# Shaping a nanobody against ribosomal protein bL9

The target is bL9, a protein of the large ribosomal subunit, from Candidatus Vogelbacteria. The sequence used here may represent just one domain.

Target sequence: MKVILLKNVPRVGERYEIKEVAPGYARNILFRQNLALPVTPENLKKAKTWQAGRERERAGGEELAETAAKKLTGYTLPMLAKASAEGHLFAGLDKNEVVSALTKETGIKLTAEALALAKPIKSLGLHQLSARLTGGREVQFQILVSPEK

The binder is a nanobody of 124 residues, with binding loops called CDR1, CDR2 and CDR3.

Starting binder sequence: QVQLQESGGGLVQAGGSLRLSCAASEHTSGIHVMGWFRQAPGKEREFVAAIFLSVDATYYADSVKGRFTISRDNAKRTQYLQMSSLKPEDTAVYYCAATDRRPFDEKPEGFDYWGQGTQVTVSS

Predicted starting complex, target first:
């Protein structure tokens, strides 16, 4: 049976897509969990509207991701932090601090989960980072951590 | 068009100090990084120091770290290189440089605008 997805469903499809699925799966899983709607004339009209809106959002998001990728690739983000004489940060810089500084410096907005930073940064100097942008693109950039006066 | 002019070079004895200045003509609003390079006779131009104008973050070559300080005066559109504990090896022509590029590169190719240079000579 055909169903209209309300959310991304792994191995089935993306939000607002119309997909063919087994009737038992649709009734017992997708409809019960509010993951999909049955295809009806009314729901089909809604789905066309939702798909058009998603297409505009997706195209806009892909253009923004391309622009962000060009700005961020090879970019050096300057940051200040308090450090010891040996160059150890008194408080590490975590993903949230890096994202906040990146937005302030470039206007690029990332989620903390987009940054590949397993541990806070704890030293002065240049640090290599990567970010996963919208659409799955990965970019490489640096941060320069300098002593706060 | 950004034009850079160095001043403050001269002759100084080893262990002495000198302050270089780099004035920008007028339009630095698009500039993200300013810095200094130096070139000794018969050698390639080498990076000395940089300052990021958005937050005054600084970066130094290992050979000058702890002896040189880069700074700027926001009101005068001028950057400074305070050089201390000067050695004969610091003898070179010093160039002010600037770039509006977001990627930072210590190489001369990473900078778009250059001054004419000022001679610094450190006698033993």
């Amino acid at each position: 049976m055909k169903v209209i997805l309300l959310k991304n469903v792994p191995r089935v499809g993306e939000r607002y897509e119309i997909k063919e699925v087994a009737p038992g799966y649709a009734r017992n899983i997708l409809f019960r969990q509010n993951l999909a709607l049955p295809v009806t004339p009314e729901n089909l009209k809604k789905a066309k509207t939702w798909q058009a809106g998603r297409e505009r959002e997706r195209a806009g998001g892909e253009e923004l991701a391309e622009t962000a990728a060009k700005k961020l690739t090879g970019y050096t983000l300057p940051m200040l932090a308090k450090a010891s004489a040996e160059g150890h940060l008194f408080a590490g810089l975590d993903k949230n601090e890096v994202v906040s500084a990146l937005t302030k410096e470039t206007g690029i907005k990332l989620t903390a989960e987009a940054l590949a930073l397993a541990k806070p940064i704890k030293s002065l100097g240049l640090h290599q980072l990567s970010a996963r942008l919208t659409g799955g693109r990965e970019v490489q950039f640096q941060i320069l951590v300098s002593p706060e006066k | 068009q950004v034009q850079l002019q160095e001043s403050g070079g001269g002759l100084v004895q080893a262990g002495g100090s000198l302050r270089l200045s780099c004035a920008a003509s007028e339009h630095t609003s698009g500039i993200h990084v300013m810095g200094w390079f130096r070139q000794a006779p018969g050698k390639e131009r080498e990076f000395v120091a940089a300052i990021f104008l958005s937050v005054d973050a600084t970066y130094y070559a290992d050979s000058v770290k702890g002896r040189f300080t880069i700074s700027r005066d926001n009101a005068k559109r001028t950057q400074y290189l305070q050089m201390s504990s000067l050695k004969p090896e610091d003898t070179a022509v010093y160039y002010c440089a600037a770039t509006d590029r977001r990627p930072f590169d210590e190489k001369p190719e990473g900078f778009d605008y250059w001054g004419q240079g000022t001679q610094v000579t450190v006698s033993s």

Numbering runs sequentially along each chain, without an antibody scheme. The target site centers on strand residues T76, P78, L80, L126, L144 and S146, a largely nonpolar surface bordered by loop residues G74 and Y75 and helix residue E105. At the start, the binder's CDR2 covers much of the strand surface, while CDR3 meets target G74 through T76.

All structures, and all judgments of whether a swap helps, hurts or preserves binding, are computed rather than measured. Each mutant is compared with the parent sequence, meaning the best design so far.

## 1. F52H and A57N

What the F52H/A57N mutant is predicted to do to binding is reduce it sharply. In the parent, binder F52 rests on target T76, P78 and L144, and binder A57 also touches P78. The mutant has no reliable modeled position, so its contacts are unknown. Polar groups are probably costly to bury on this surface, though the two swaps cannot be judged separately.

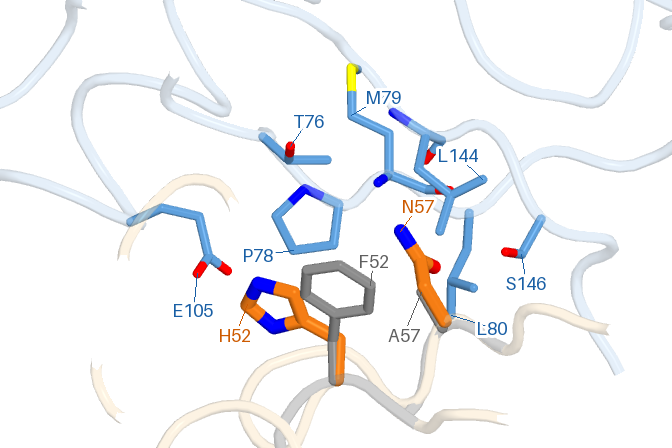
F52H and A57N overlaid on the parent pose near target T76, P78 and L144, with old side chains gray, new ones orange and target residues blue. In every panel, a dashed line is a polar contact in that particular model; a bond that most other predictions lack is treated as absent in the text.

## 2. F104R

What is modeled here is F104R, and it appears to impair binding severely. The ring of binder F104 lies against target T76, and with arginine the binder cannot be placed confidently. A flexible, charged side chain seems a poor substitute for that flat, nonpolar face.

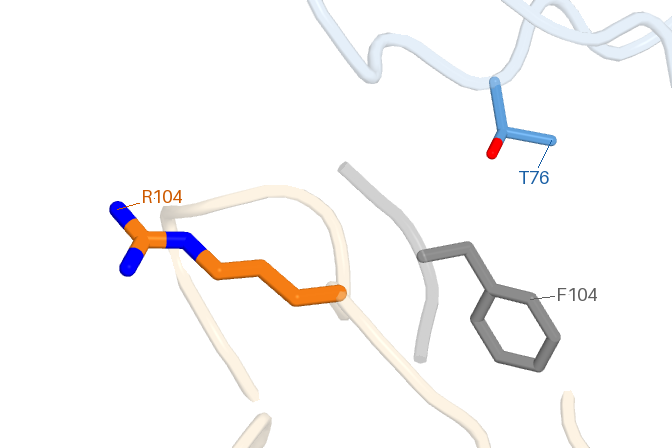
F104R overlaid on the parent pose beside target T76.

## 3. F52N and S54R

For F52N with S54R, the computed verdict is strongly detrimental. Binder S54 originally hydrogen-bonds to target E105. Arginine could in principle pair with that glutamate, but no dependable complex emerges. Its bulk may be the problem, or asparagine may cover too little of the patch beneath binder position 52.

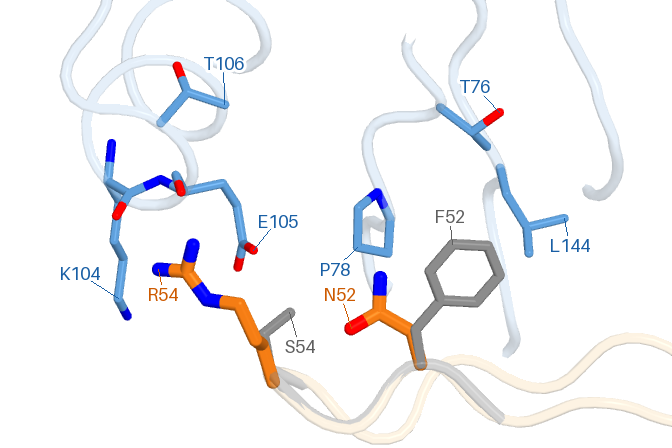
F52N and S54R on the parent pose, with target T76, P78, E105 and L144.

## 4. F52P, S54F and R102Q

Relative to the parent sequence, F52P, S54F and R102Q are expected to weaken binding greatly. They remove the ring over target P78, the hydroxyl bonded to target E105 and the arginine lying against target Y75. The new arrangement is uncertain, and any of these losses could matter.

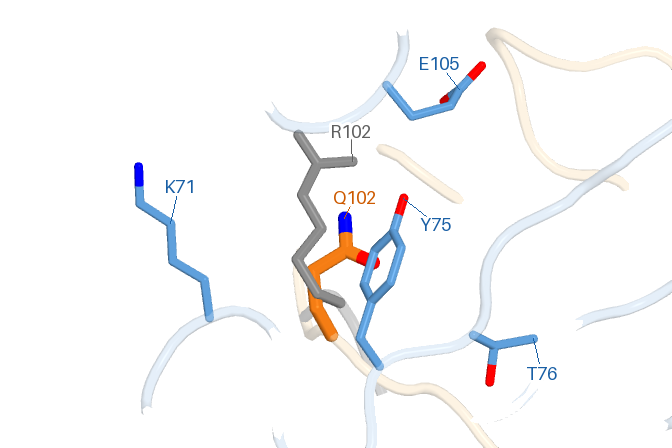
R102Q on the parent pose, near target K71, Y75, T76 and E105.

## 5. F52L and R102K

Modeled next are F52L and R102K, which appear to impair binding badly. Both swaps are conservative: leucine stays hydrophobic, and lysine stays positive. Even so, the parent's packing around target P78 and Y75 gives way to an unresolved interface. Preserving chemical class does not preserve shape, and branched leucine may fit the surface poorly.

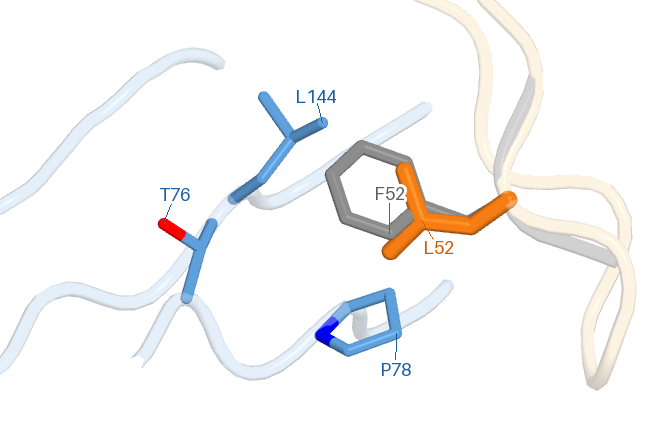
F52L superimposed on the parent pose at target T76, P78 and L144.

## 6. R102I and P103Q

The predicted verdict on R102I with P103Q is detrimental, though less so than for the preceding mutants. Binder R102 and P103 sit against target Y75 and G74, respectively, and their replacements cannot be located reliably. Losing a long basic side chain or a rigid proline could unsettle this stretch of CDR3.

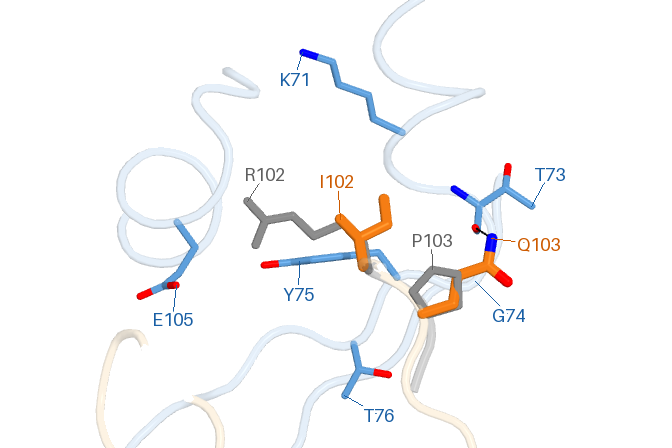
R102I and P103Q near target G74, Y75 and T76.

## 7. F52L, V55I and R102S

What F52L, V55I and R102S do to predicted binding is lower it steeply. Binder V55 normally nestles against target P78 and L80. Isoleucine might crowd that spot, while serine may be too short to reach target Y75. With no trustworthy geometry, and F52L present again, the cause stays open.

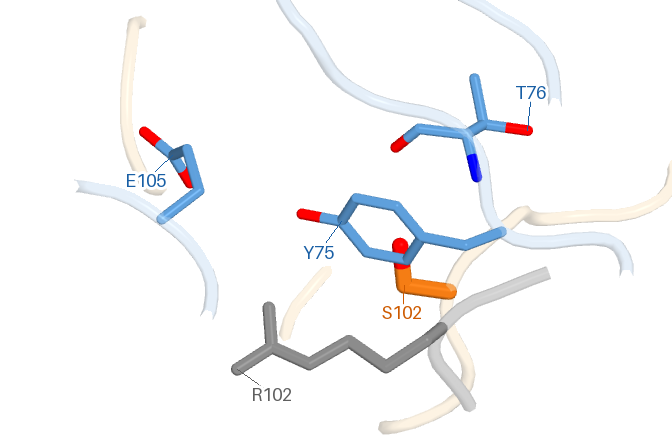
R102S on the parent pose beside target Y75, T76 and E105.

## 8. S54T, A57S and F104L

This model combines S54T, A57S and F104L, and binding appears to suffer greatly. Threonine adds a methyl group near target E105, serine brings a hydroxyl toward target P78, and leucine replaces the ring on target T76. These modest changes leave the binder without a clear placement, suggesting a close fit at one or more of the positions.

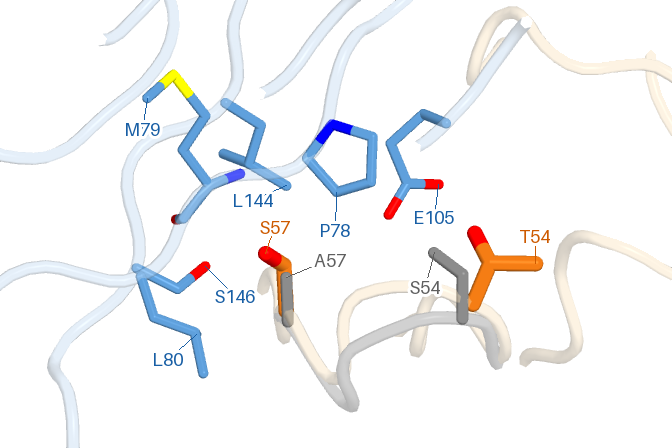
A57S and S54T on the parent pose, with target P78, L80, E105 and L144.

## 9. A57P

For A57P alone, the computed verdict is strongly detrimental. The small methyl group of binder A57 meets target P78, whereas the mutant yields no convincing complex. Proline removes a backbone NH and restricts backbone angles, so it may distort CDR2.

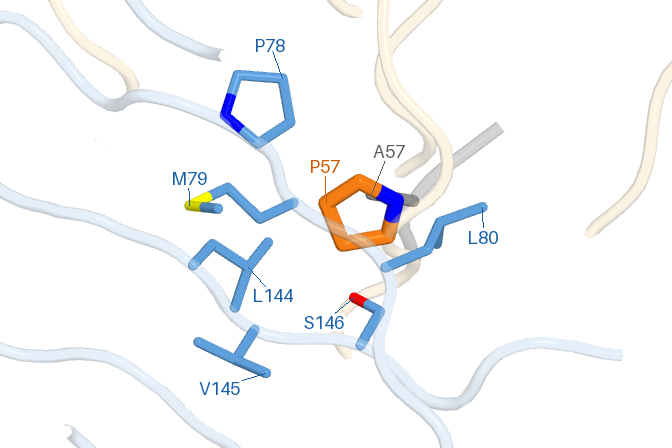
A57P overlaid on the parent pose near target P78, L144 and S146.

## 10. F52E and S54T

The expected effect of F52E with S54T is a large reduction in binding. The mutant's contacts are undetermined, but in the parent's arrangement glutamate would sit over target P78 and L144, which cannot compensate a buried charge. Threonine may also disturb the hydrogen bond to target E105.

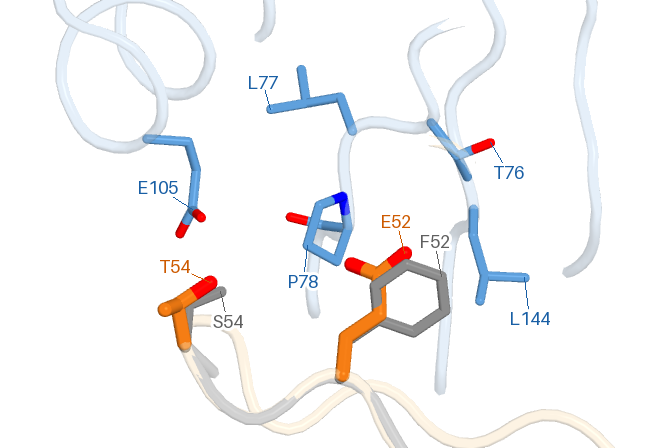
F52E and S54T on the parent pose, with target T76, P78, E105 and L144.

## 11. T58D

What is modeled in this case is T58D, and it appears to impair binding. Binder T58 hydrogen-bonds to target S146 through its backbone. Aspartate has the same backbone groups, so that contact alone does not explain the loss or the mutant's uncertain placement. Branched threonine may help hold the backbone in position.

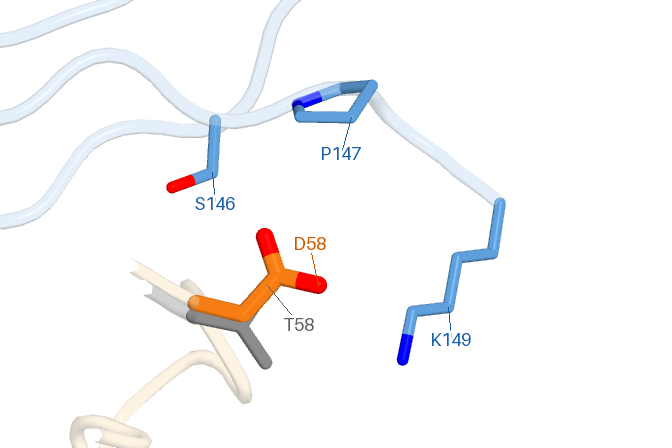
T58D near target S146, P147 and K149.

## 12. S54Y

The predicted verdict on S54Y is strongly detrimental. Tyrosine keeps a hydroxyl but carries it much farther from the backbone, and no well-defined complex results. The bond to target E105 probably depends on serine's short reach and small size. The starting design is still the parent sequence.

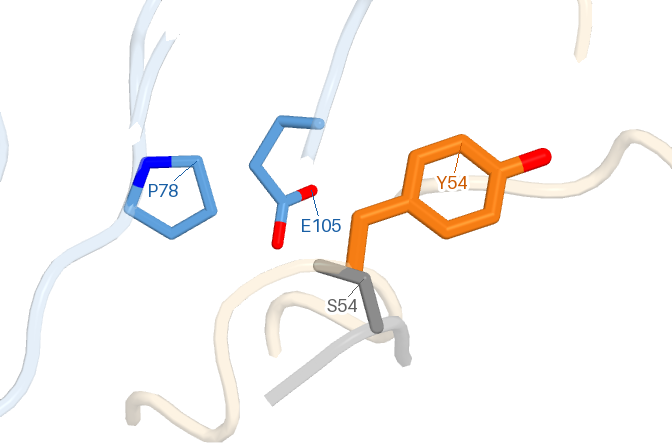
S54Y superimposed on the parent pose at target P78 and E105.

## 13. H32R, R102K and D105Q

What H32R, R102K and D105Q do to predicted binding is improve it greatly. In CDR1, binder H32 has no lasting target contact, but R32 lies against target Y75 and hydrogen-bonds to the backbone of target T76. Arginine suits such a spot because it can both cover a ring and donate to a carbonyl.

Binder K102 gives up the Y75 contact that R102 makes, and binder position 105 has no steady contact before or after. Elsewhere, binder T58 gains a further hydrogen bond to target S146. R32 is a plausible contributor, but its effect is not isolated. All three swaps enter the parent sequence.

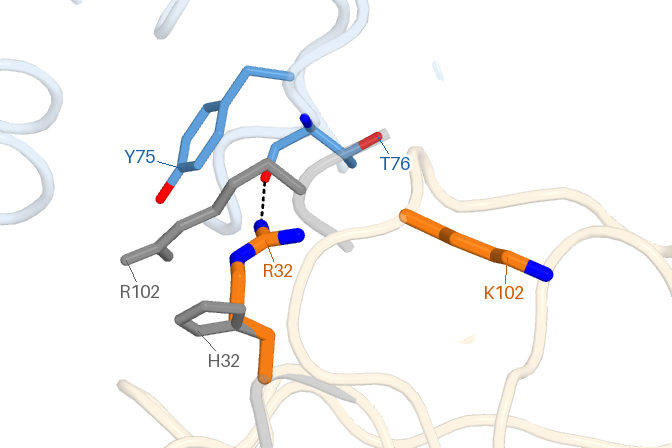
R102K and H32R beside target Y75 and T76, with the earlier binder overlaid on the mutant's pose.

## 14. E106P

Here the modeled swap is E106P, and it appears to enhance binding. Neither residue at binder position 106 contacts the target consistently at this stage. However, binder K102 now rests on target Y75, hydrogen-bonds to the backbone of target K70 and pairs backbone to backbone with target T76. Binder P103 loses its packing on target G74.

Proline may act indirectly, favoring a CDR3 shape that presents K102 to the target, although removal of the negative charge could also matter. The swap is kept.

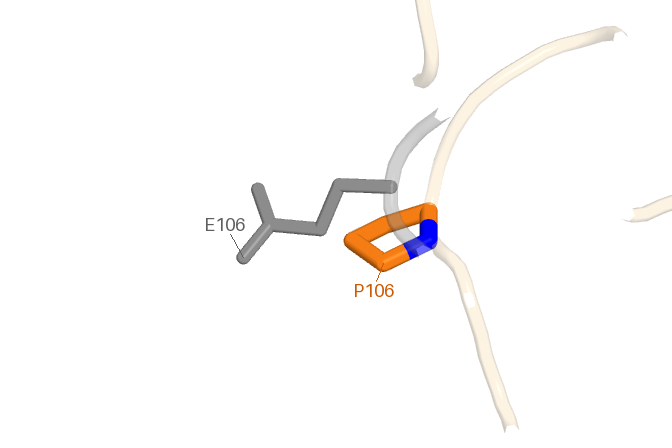
E106P, with no target residue close enough to be drawn.

## 15. F52M and P103N

For F52M with P103N, the computed verdict is beneficial. Binder M52 covers target T76, P78 and L144 as phenylalanine does, so a ring is not required. Flexible, unbranched methionine may adapt to this patch more readily than leucine.

Binder P103 only grazes the target, whereas N103 sits against target G74 and hydrogen-bonds to target Q142. Binder A57 also reaches target L144, and binder F104 gains packing on target L126 and a backbone hydrogen bond to Q142. The credit cannot be divided, and both swaps carry forward.

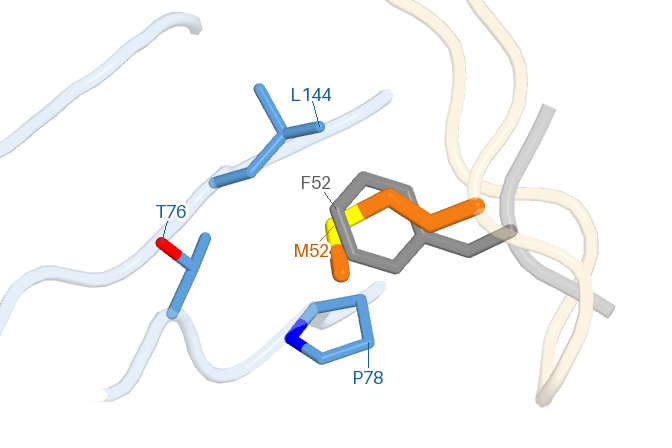
F52M against target T76, P78 and L144.

## 16. S54T and Y59F

Relative to the parent sequence, S54T with Y59F is predicted to reduce binding sharply. Binder Y59 lies across target L126 and L144, and phenylalanine keeps its ring while dropping the hydroxyl. Threonine may crowd the bond to target E105, but the mutant's geometry is too uncertain to tell. Every mutant containing S54T fares poorly, yet it is never tested alone. Neither swap is kept.

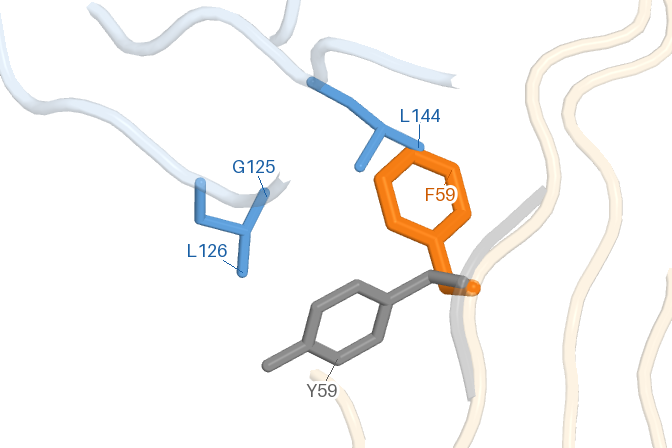
Y59F on the parent pose near target G125, L126 and L144.

## 17. D56L, A57W and K102N

This model carries D56L, A57W and K102N, which appear to impair binding severely. In the parent, binder D56 only brushes target S146, A57 fits against target P78 and L144, and K102 hydrogen-bonds to the backbones of target K70, T73 and T76. No credible placement is found for the mutant. Tryptophan may be too large and asparagine too short, and an effect of D56L cannot be excluded. The parent sequence stands.

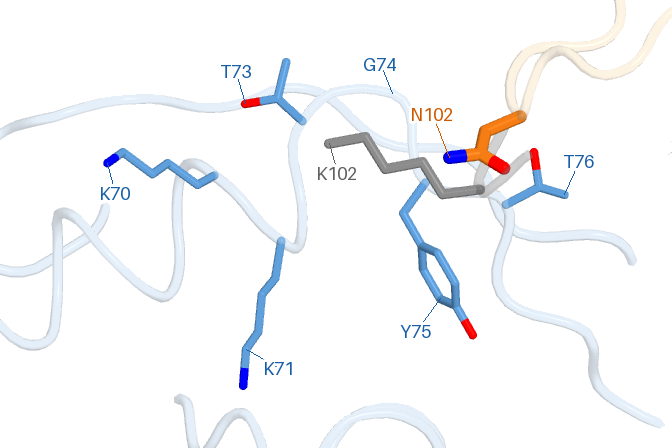
K102N near target K70, T73, Y75 and T76.

## What this target wants from a binder

The best design carries H32R, F52M, R102K, P103N, D105Q and E106P. It is predicted to bind far better than the start, and its interface is modeled with confidence.

Final binder sequence: QVQLQESGGGLVQAGGSLRLSCAASEHTSGIRVMGWFRQAPGKEREFVAAIMLSVDATYYADSVKGRFTISRDNAKRTQYLQMSSLKPEDTAVYYCAATDRKNFQPKPEGFDYWGQGTQVTVSS

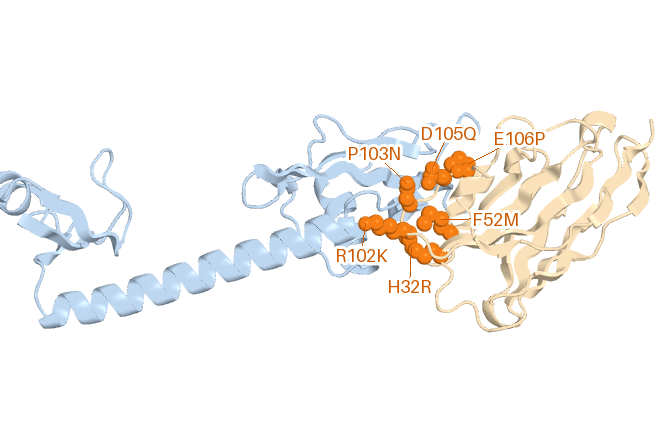
The whole final complex, with the target pale blue, the binder pale orange and side chains that differ from the start as orange spheres.

On the target's strands, the predictions favor closely fitted nonpolar packing. That means a pliable methionine at binder position 52, compact V55 and A57 around target P78, and the rings of Y59 and F104 against target L126. Binder P106 also touches L126 in the final model.

Around this patch, they favor hydrogen bonds from side chains of suitable length. Long, basic binder R32 and K102 lie against target Y75 and reach the nearby backbone. The shorter, polar S54, T58 and N103 meet target E105, S146 and Q142, respectively.

The clearest things to avoid come from single swaps in the binder: tyrosine at 54, proline at 57, aspartate at 58 and arginine at 104. Combined swaps also argue, less directly, against polar residues, proline or leucine at 52, threonine at 54, bulk at 57 and shorter side chains at 102.